# Shaping an antibody interface against a bacterial peptidase A2 domain

The target was a bacterial protein containing a peptidase A2 domain. The antibody Fv was modelled against a site made up of a helical stretch, neighbouring strands and the loops around them.

Target sequence: MTRLVFSYIEQKHPVFGTVNRPLIKIAFYYERFGKWLSIGKLLVDTGADISVIPLPFGQILITDIELGQPIQLGGVLSSNLMANAFVHRVKARIGDHIFEVPVAVSMSSKIPPIFGRQEALDQFMVSFVHGKELILEI

Starting Fv: VH: QVQLQQPGTELVKPGASVKLSCKASGYTSDSSYMHWVKQRPGQGLEWIGHIRIGNGKTNYNEKFKRMATLTVDKSSSTAYMQLSSLTSEDSAVYYCARDHWSVRSILLYWGQGTSVTVSS VL: EIQMTQTTSSLSASLGDRVTISCRASQDIGNNLNWYQQKPDGTVKLLIYYTSRLLSGVPSRFSGSGSGTDYSLTISNLEQEDIATYFCQQSYSSPWTFGGGTKLEIK

The two are predicted to dock like this:
């Protein structure tokens, strides 16, 4: 039984001054050197089918990014062409919970890192509590 | 650059077992799989199964499940396939092949194959 | 299990020709289709993955196309070194099945 609690992180906002965001820290396994590398603030996004990693982080984790299945990311980033990305399966860790997850490695450095649904959020009971905390239960 | 080394030939009597080796050199990852593929003379390729290098977890083609056993020795970077109760239908070239650790079942690196001959 | 069919088992062509090798899956495999070359000495190499993506170092005269259940490998401007047997393989679901192969010979 695993229960993980994350306080939302306050960030500046041009309209509201500040907002509280469900940003969590996730470590990804760096296969080449056998160690864990953290992204400190992934947005928990139930509207995203797949988790997303930006290019700079993906270039560290993945030796052959374009070997992955191509996918076109849409929505938040652009109304024109969607960012190209490539799907890779990586090991991830949240707290002490280790799991494999498909991630879209974006070819853009500008895309925010996202923790999406497939083989990620869908393994948990997810609670968004009063705009202040996120609870993941397995 | 991954290179896979296999012995060239094996002679085996009917009913016996053989253990084929595949030694990896170069960059490797515990998360990748070693695959084994059979090719009878003049015939196509048949996937036998694969083994995950890091934890030894196996998955077999049902056709081969009763005769093939996959193992791995991480300390020597060597994967093994044991074939049991051999018959003349098992005379074939057996390849090892390795995928990329984050993209599975695309067989990126191949050994040269071991020719197994089953004869009395 | 997904069956992969290459109906042409042997193909003869002349140097400089355009050759197309077909591969059919027993169900939709979502472009998870790879092509391998086996030289006469038994050496096997990956050429194309995900239907149309060339592996680095593969000559640009090789191309792949298709979708759903129907896929093809095209070799333009055929060269002597292209004498080989070509196999398709689906990477959609286990067991990872191969087509029967198409042996290419040059007249």
């Amino acid at each position: 039984m695993t229960r993980l609690v994350f306080s939302y992180i306050e960030q500046k906002h041009p309209v509201f001054g500040t907002v509280n965001r469900p940003l969590i820290k996730i470590a990804f396994y760096y296969e080449r050197f056998g160690k864990w590398l953290s992204i400190g603030k992934l947005l928990v996004d139930t509207g995203a089918d797949i988790s997303v990693i930006p290019l700079p982080f993906g270039q560290i984790l993945i030796t052959d990014i374009e070997l992955g299945q191509p996918i076109q990311l849409g929505g938040v980033l652009s109304s024109n062409l969607m960012a190209n990305a490539f799907v890779h399966r990586v090991k991830a860790r949240i707290g002490d919970h280790i799991f494999e997850v498909p991630v879209a490695v974006s070819m853009s450095s500008k895309i925010p890192p996202i923790f999406g649904r497939q083989e990620a959020l869908d393994q948990f009971m997810v609670s968004f509590v009063h705009g202040k905390e996120l609870i993941l239960e397995i | 650059q991954v290179q896979l080394q296999q012995p060239g030939t094996e002679l085996v009597k009917p009913g016996a077992s053989v253990k084929l080796s595949c030694k990896a050199s170069g960059y490797t990852s515990d998360s990748s799989y070693m695959h084994w593929v059979k090719q009878r003379p003049g015939q196509g390729l048949e996937w036998i199964g694969h083994i995950r290098i890091g934890n030894g977890k196996t998955n077999y083609n049902e056709k081969f499940k009763r005769m093939a056993t996959l193992t791995v020795d991480k300390s020597s970077s060597t994967a093994y396939m044991q074939l049991s109760s051999l018959t003349s239908e098992d005379s074939a070239v057996y390849y090892c092949a390795r995928d990329h650790w984050s993209v599975r079942s695309i067989l990126l690196y191949w050994g040269q194959g071991t020719s197994v001959t089953v004869s009395s | 299990e997904i069956q992969m069919t290459q109906t042409t088992s042997s193909l003869s062509a002349s140097l400089g020709d355009r050759v197309t090798i077909s591969c059919r899956a027993s169900q939709d495999i979502g472009n998870n289709l790879n092509w391998y070359q086996q030289k006469p000495d038994g050496t096997v190499k990956l050429l194309i993955y995900y239907t149309s993506r060339l592996l680095s170092g593969v000559p640009s005269r090789f191309s792949g196309s298709g979708s759903g259940t129907d896929y093809s490998l095209t070799i333009s401007n055929l060269e002597q070194e292209d004498i080989a047997t070509y196999f398709c393989q689906q990477s959609y679901s286990s067991p990872w099945t191969f087509g029967g192969g198409t042996k290419l010979e040059i007249k």

Every structure and binding outcome here was computed, not measured. Residues are numbered sequentially along each chain; antibody residues are marked heavy or light, and the rest belong to the target. Each mutant was compared with its parent, the best design up to that point.

## The helix and the surrounding rim

The first mutant combined heavy I106L and light L55M. The isoleucine only grazed L67, and light L55 had no stable target contact. The pair made predicted binding stronger and was carried forward. Both new side chains packed against L67, suggesting better burial of this hydrophobic residue, although neither could be credited alone.

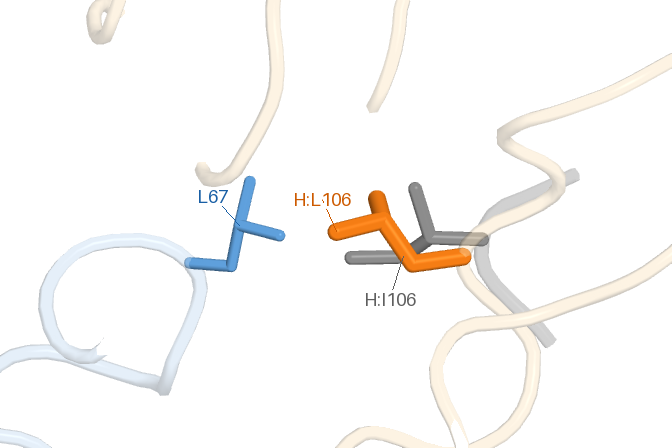
Heavy I106L beside L67, with the old side chain gray, the new one orange and the target blue. The close-ups each come from a single predicted structure, whose polar contacts are dashed; only those that persist from model to model count as bonds in the text.

Light N32R replaced an asparagine that just reached Q69. Modelled binding deteriorated sharply, and the parent was kept. The mutant could not be placed confidently on the target, so no contacts could explain the loss.

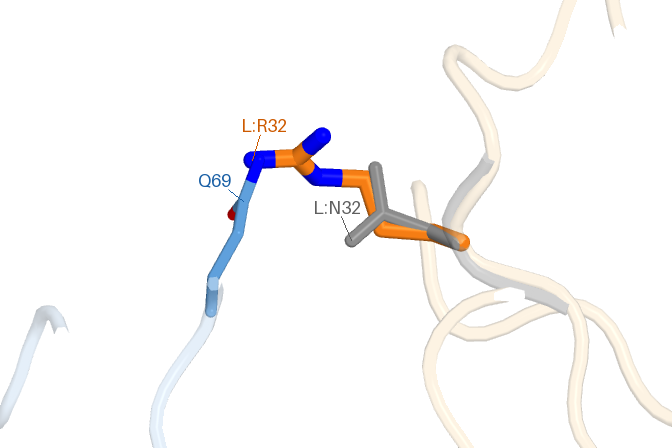
Light N32R near Q69, with the mutant laid onto the parent's pose.

Heavy R52K and light R53H changed two arginines: the first formed a salt bridge with E100, while the second paired with E66 and lay against F86. This mutant was predicted to bind worse. The lysine kept its salt bridge, but the histidine hardly reached E66, and heavy W101 lost contact with V90. A shorter, mostly neutral histidine was a plausible cause, though it was not tested alone.

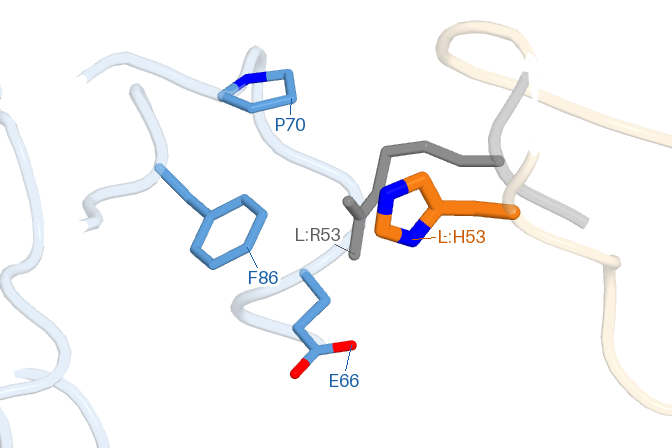
Light R53H with E66, P70 and F86.

Heavy S31F and heavy R104P replaced a serine hydrogen-bonded to E31 and an arginine that paired with E100 while lying against the like-charged R89. The computed interface was poorer than the parent's. Phenylalanine packed against E31 and K91, and proline still touched R89. Losing the two polar interactions may have outweighed new E31 contacts from heavy S29 and heavy D30, or proline may have strained the loop.

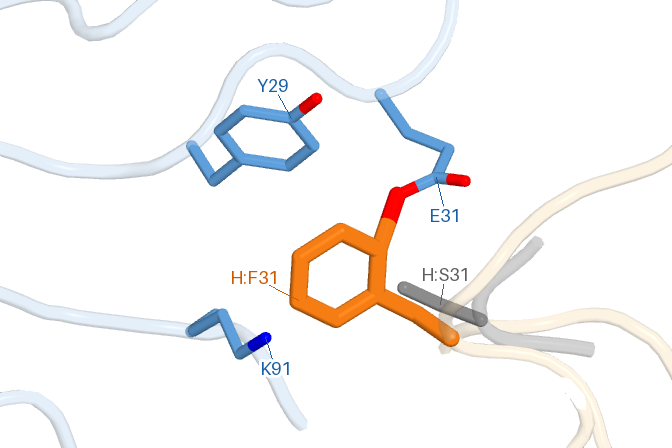
Heavy S31F with Y29, E31 and K91.

## The helix backbone and the adjoining loop

Light Y49R changed a framework tyrosine that lay against E66 and L67 and hydrogen-bonded to the E66 backbone. The mutant gained predicted affinity and became the parent. Arginine still packed against L67 and bonded to the backbones of both residues, probably because its long side chain offers several donors to carbonyl oxygens. Heavy V103 also reached G68, and light N32 bonded to Q69.

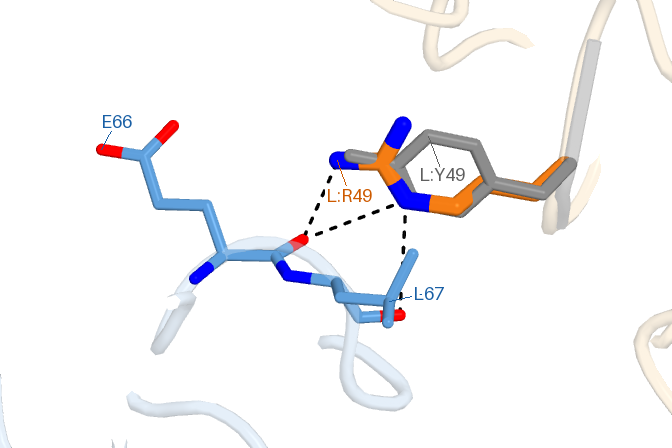
Light Y49R with E66 and L67.

Heavy V103A trimmed a valine that touched L67, G68 and H88. It made no appreciable difference to predicted binding and was not adopted. Alanine retained only L67, which also lost its contact with heavy L108 and its hydrogen bond from light R49. The remaining packing was apparently sufficient.

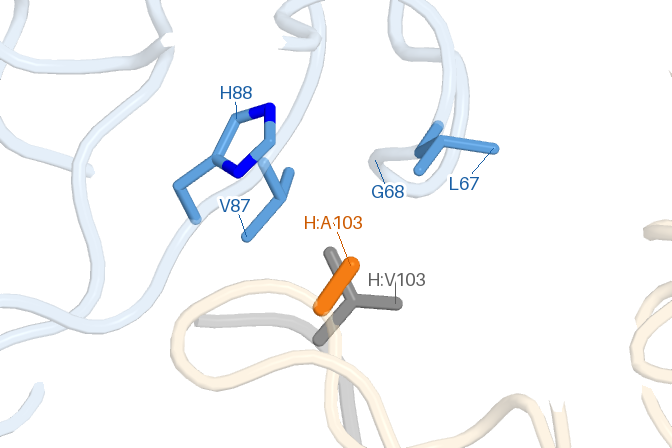
Heavy V103A with L67, G68, V87 and H88.

Light T51I altered a CDR-L2 residue with no consistent target contact. Modelled binding improved, and the substitution joined the parent. Isoleucine made no steady contact either, but light N31 now packed against Q69 and hydrogen-bonded to it and to the P70 backbone. The effect was probably indirect, through the positioning of neighbouring CDR-L1.

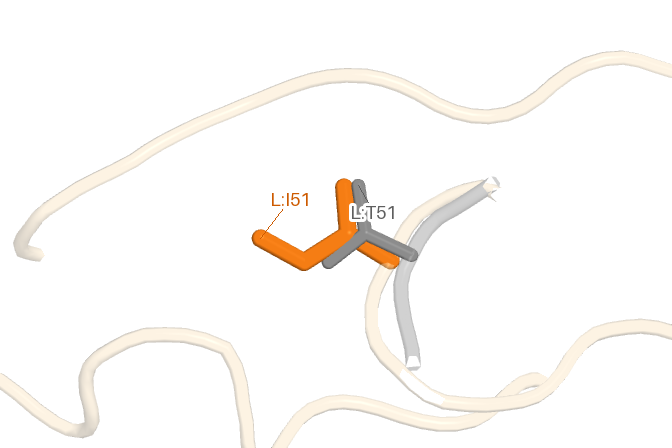
Light T51I, with no target residue close enough to be drawn.

Light R49Y restored tyrosine in place of the arginine that bonded to the E66 and L67 backbones. The reversion was predicted to bind worse. Tyrosine packed against both residues but bonded only to E66, supporting the idea that arginine's polar reach was worth more than aromatic packing.

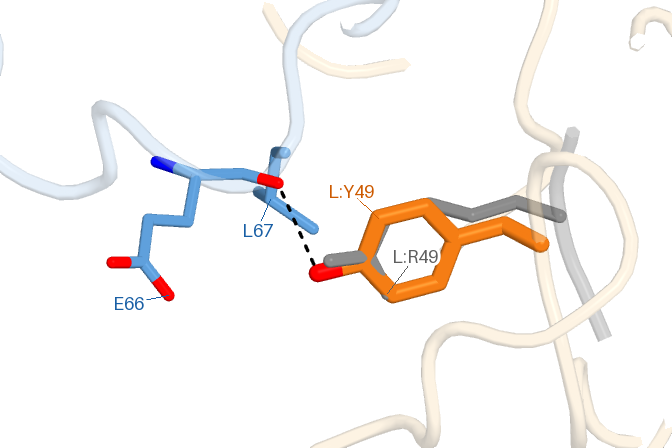
Light R49Y with E66 and L67.

## Polar contacts across the site

Heavy R104W replaced the arginine that lay against R89 and formed a salt bridge with E100. The computed interface was about as good as the parent's, and the parent stayed. Tryptophan packed against both residues but lacked the salt bridge, and heavy W101 lost V90. Added packing and relief from like-charge repulsion may have balanced these losses.

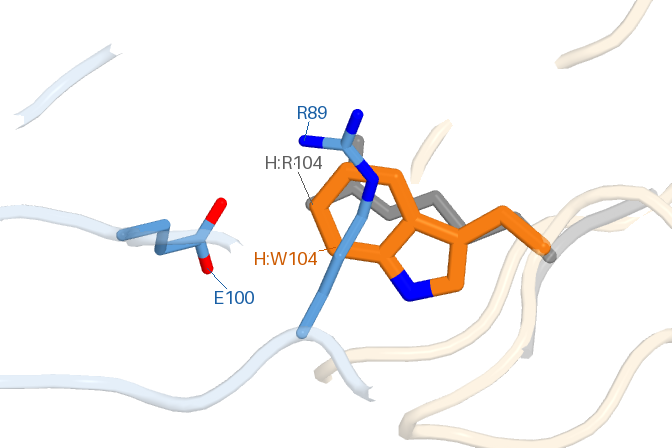
Heavy R104W with R89 and E100.

Light R49N put a short amide where arginine had spanned the E66 and L67 backbones. The mutant lost predicted affinity. Asparagine kept only the L67 backbone bond, and heavy L108 came away from L67, suggesting that polarity without length was insufficient.

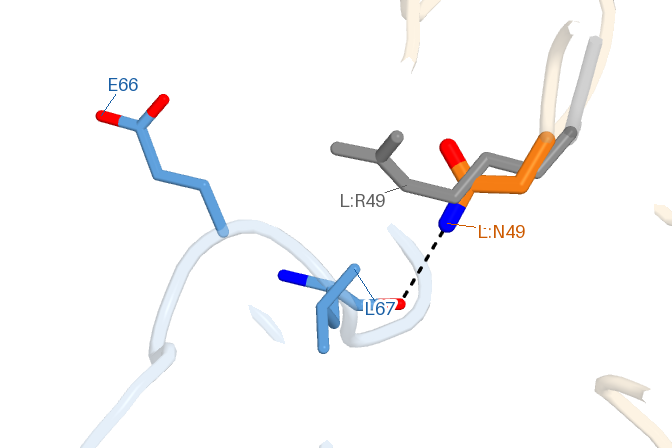
Light R49N with E66 and L67.

Heavy Y27K and heavy S29Q changed a tyrosine that brushed R32 and a serine hydrogen-bonded to E31. Together they left predicted binding essentially unchanged and were not retained. Lysine found no stable partner and glutamine only grazed E31, so this edge appeared tolerant.

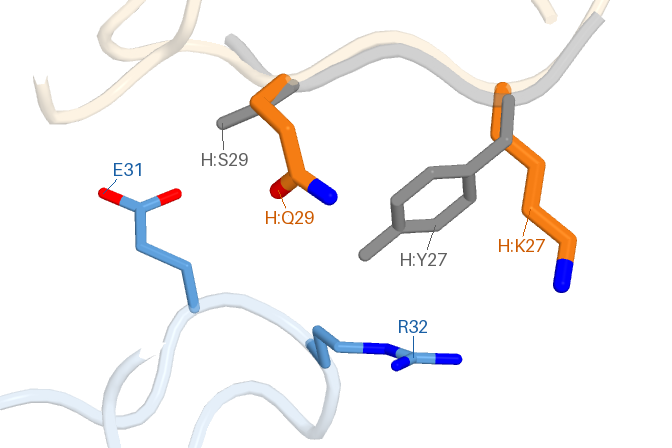
Heavy Y27K and heavy S29Q with E31 and R32.

Light R49G removed the side chain that lay against L67 and bonded to the helix backbone. Modelled binding deteriorated. Glycine made no lasting contact, while light R53 engaged E66 more extensively and released P70 and F86. That rearrangement apparently could not replace the missing arginine.

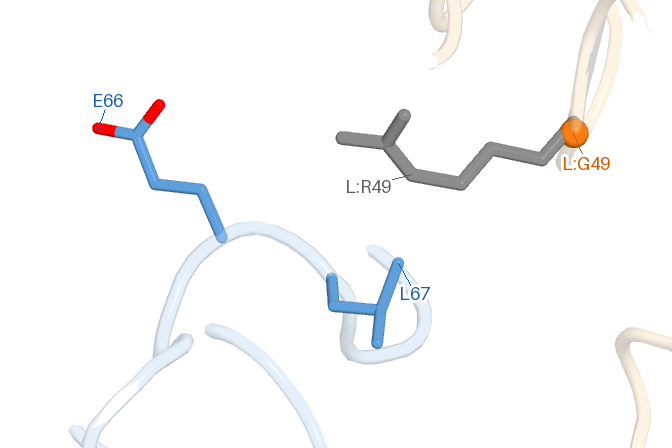
Light R49G with E66 and L67.

## CDR-H3 between strand and helix

Heavy S102F replaced a serine that packed against H88, hydrogen-bonded to it, and paired backbone to backbone with R89. This mutant was predicted to bind far worse. Phenylalanine kept the backbone pairing and touched I62, T63 and H88, but the H88 hydrogen bond disappeared. Heavy H100 also lost L67, and heavy W101 lost I62. The ring probably crowded a position suited to a small polar group.

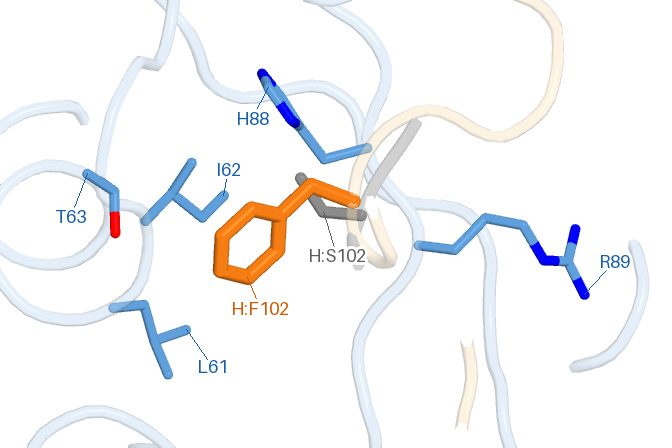
Heavy S102F with L61, I62, T63, H88 and R89.

Heavy L106V shortened a leucine resting on L67. The computed interface roughly matched the parent's, and leucine was retained. Valine had no steady contact, so this packing seemed dispensable. That hinted, without proving it, that light L55M had mattered more in the first mutant.

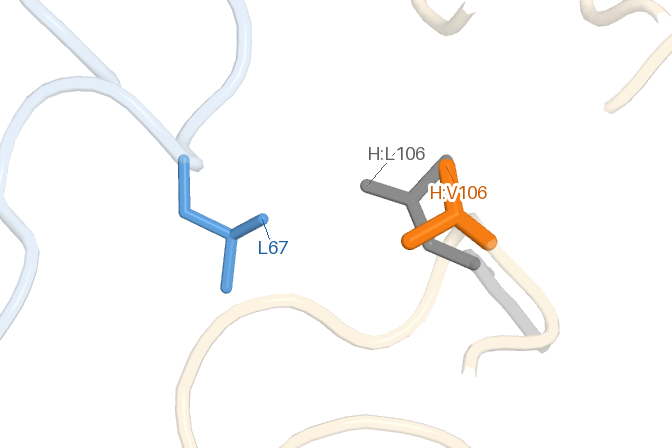
Heavy L106V with L67.

Heavy V103L was combined with heavy R104W; the valine had touched L67 and G68, and the arginine R89 and E100. The mutant lost predicted affinity. Leucine added contact with H88 and tryptophan lay against R89 and E100, but heavy L106 and heavy L108 both left L67. Because the tryptophan alone had been neutral, the larger leucine, by itself or in combination, probably disturbed the loop's fit.

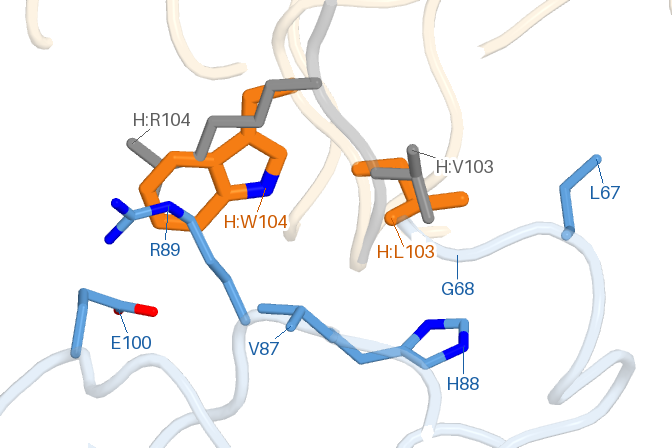
Heavy V103L and heavy R104W with L67, G68, H88, R89 and E100.

Heavy S102Y exchanged the serine bonded to H88 and the R89 backbone for tyrosine. It made predicted binding weaker. Tyrosine kept the backbone pairing, bonded to the L61 backbone and touched I62, H88 and V90, while heavy W101 lost I62 and V90. The new contacts apparently failed to offset the added bulk and the missing H88 hydrogen bond.

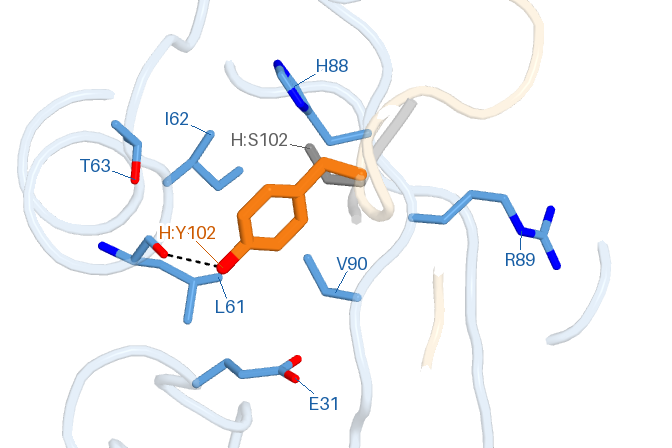
Heavy S102Y with L61, I62, H88, R89 and V90.

Heavy S102D placed a small acid at the same serine's contact with H88 and R89. Modelled binding held steady, and the parent remained. Aspartate preserved all the serine's interactions, although heavy H100 lost L67 and heavy W101 lost I62 and V90. Similar neighbouring losses had accompanied the aromatic substitutions, so size and the H88 hydrogen bond better explained the difference.

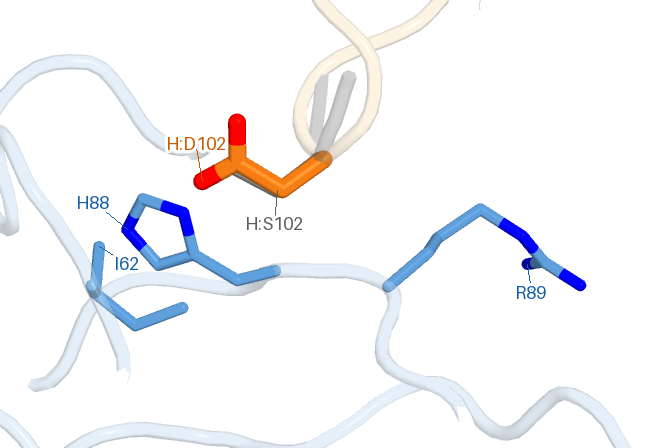
Heavy S102D with I62, H88 and R89.

## The interface as a whole

The best design carried heavy I106L with light Y49R, light T51I and light L55M. It was predicted to bind far better than the starting Fv, and its interface was modelled with confidence.

Final Fv: VH: QVQLQQPGTELVKPGASVKLSCKASGYTSDSSYMHWVKQRPGQGLEWIGHIRIGNGKTNYNEKFKRMATLTVDKSSSTAYMQLSSLTSEDSAVYYCARDHWSVRSLLLYWGQGTSVTVSS VL: EIQMTQTTSSLSASLGDRVTISCRASQDIGNNLNWYQQKPDGTVKLLIRYISRLMSGVPSRFSGSGSGTDYSLTISNLEQEDIATYFCQQSYSSPWTFGGGTKLEIK

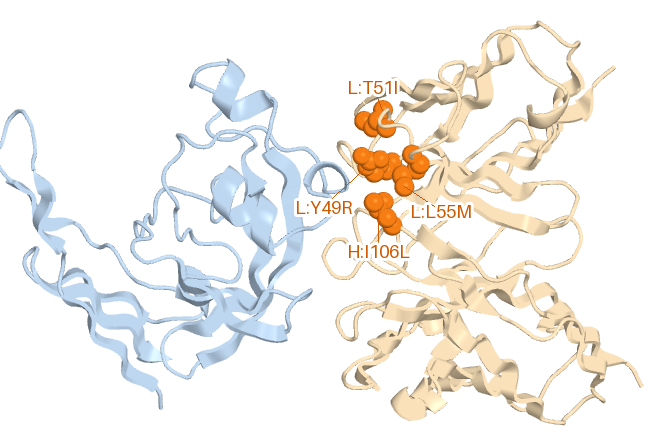
The final complex, with the target pale blue, the antibody pale orange and the substituted side chains as orange spheres.

The predictions favored hydrophobic packing around L67, together with arginine at light 49 to reach the helix backbone; tyrosine, asparagine and glycine all fell short there. They also favored isoleucine at light 51, apparently helping light N31 meet Q69 and P70, and a small hydrogen-bonding residue, serine or aspartate, at heavy 102 facing H88. The best model retained heavy W101 against I62 and V90, light Y50 along G68 to P70, and salt bridges from light R53 to E66 and heavy R52 to E100.

Alanine at heavy 103, tryptophan at heavy 104, valine at heavy 106 and the paired changes at heavy 27 and 29 were each tolerated. The predictions argued most strongly against phenylalanine at heavy 102 and arginine at light 32. They also disfavored tyrosine at heavy 102 and three combinations: heavy R52K with light R53H, heavy S31F with heavy R104P, and heavy V103L with heavy R104W.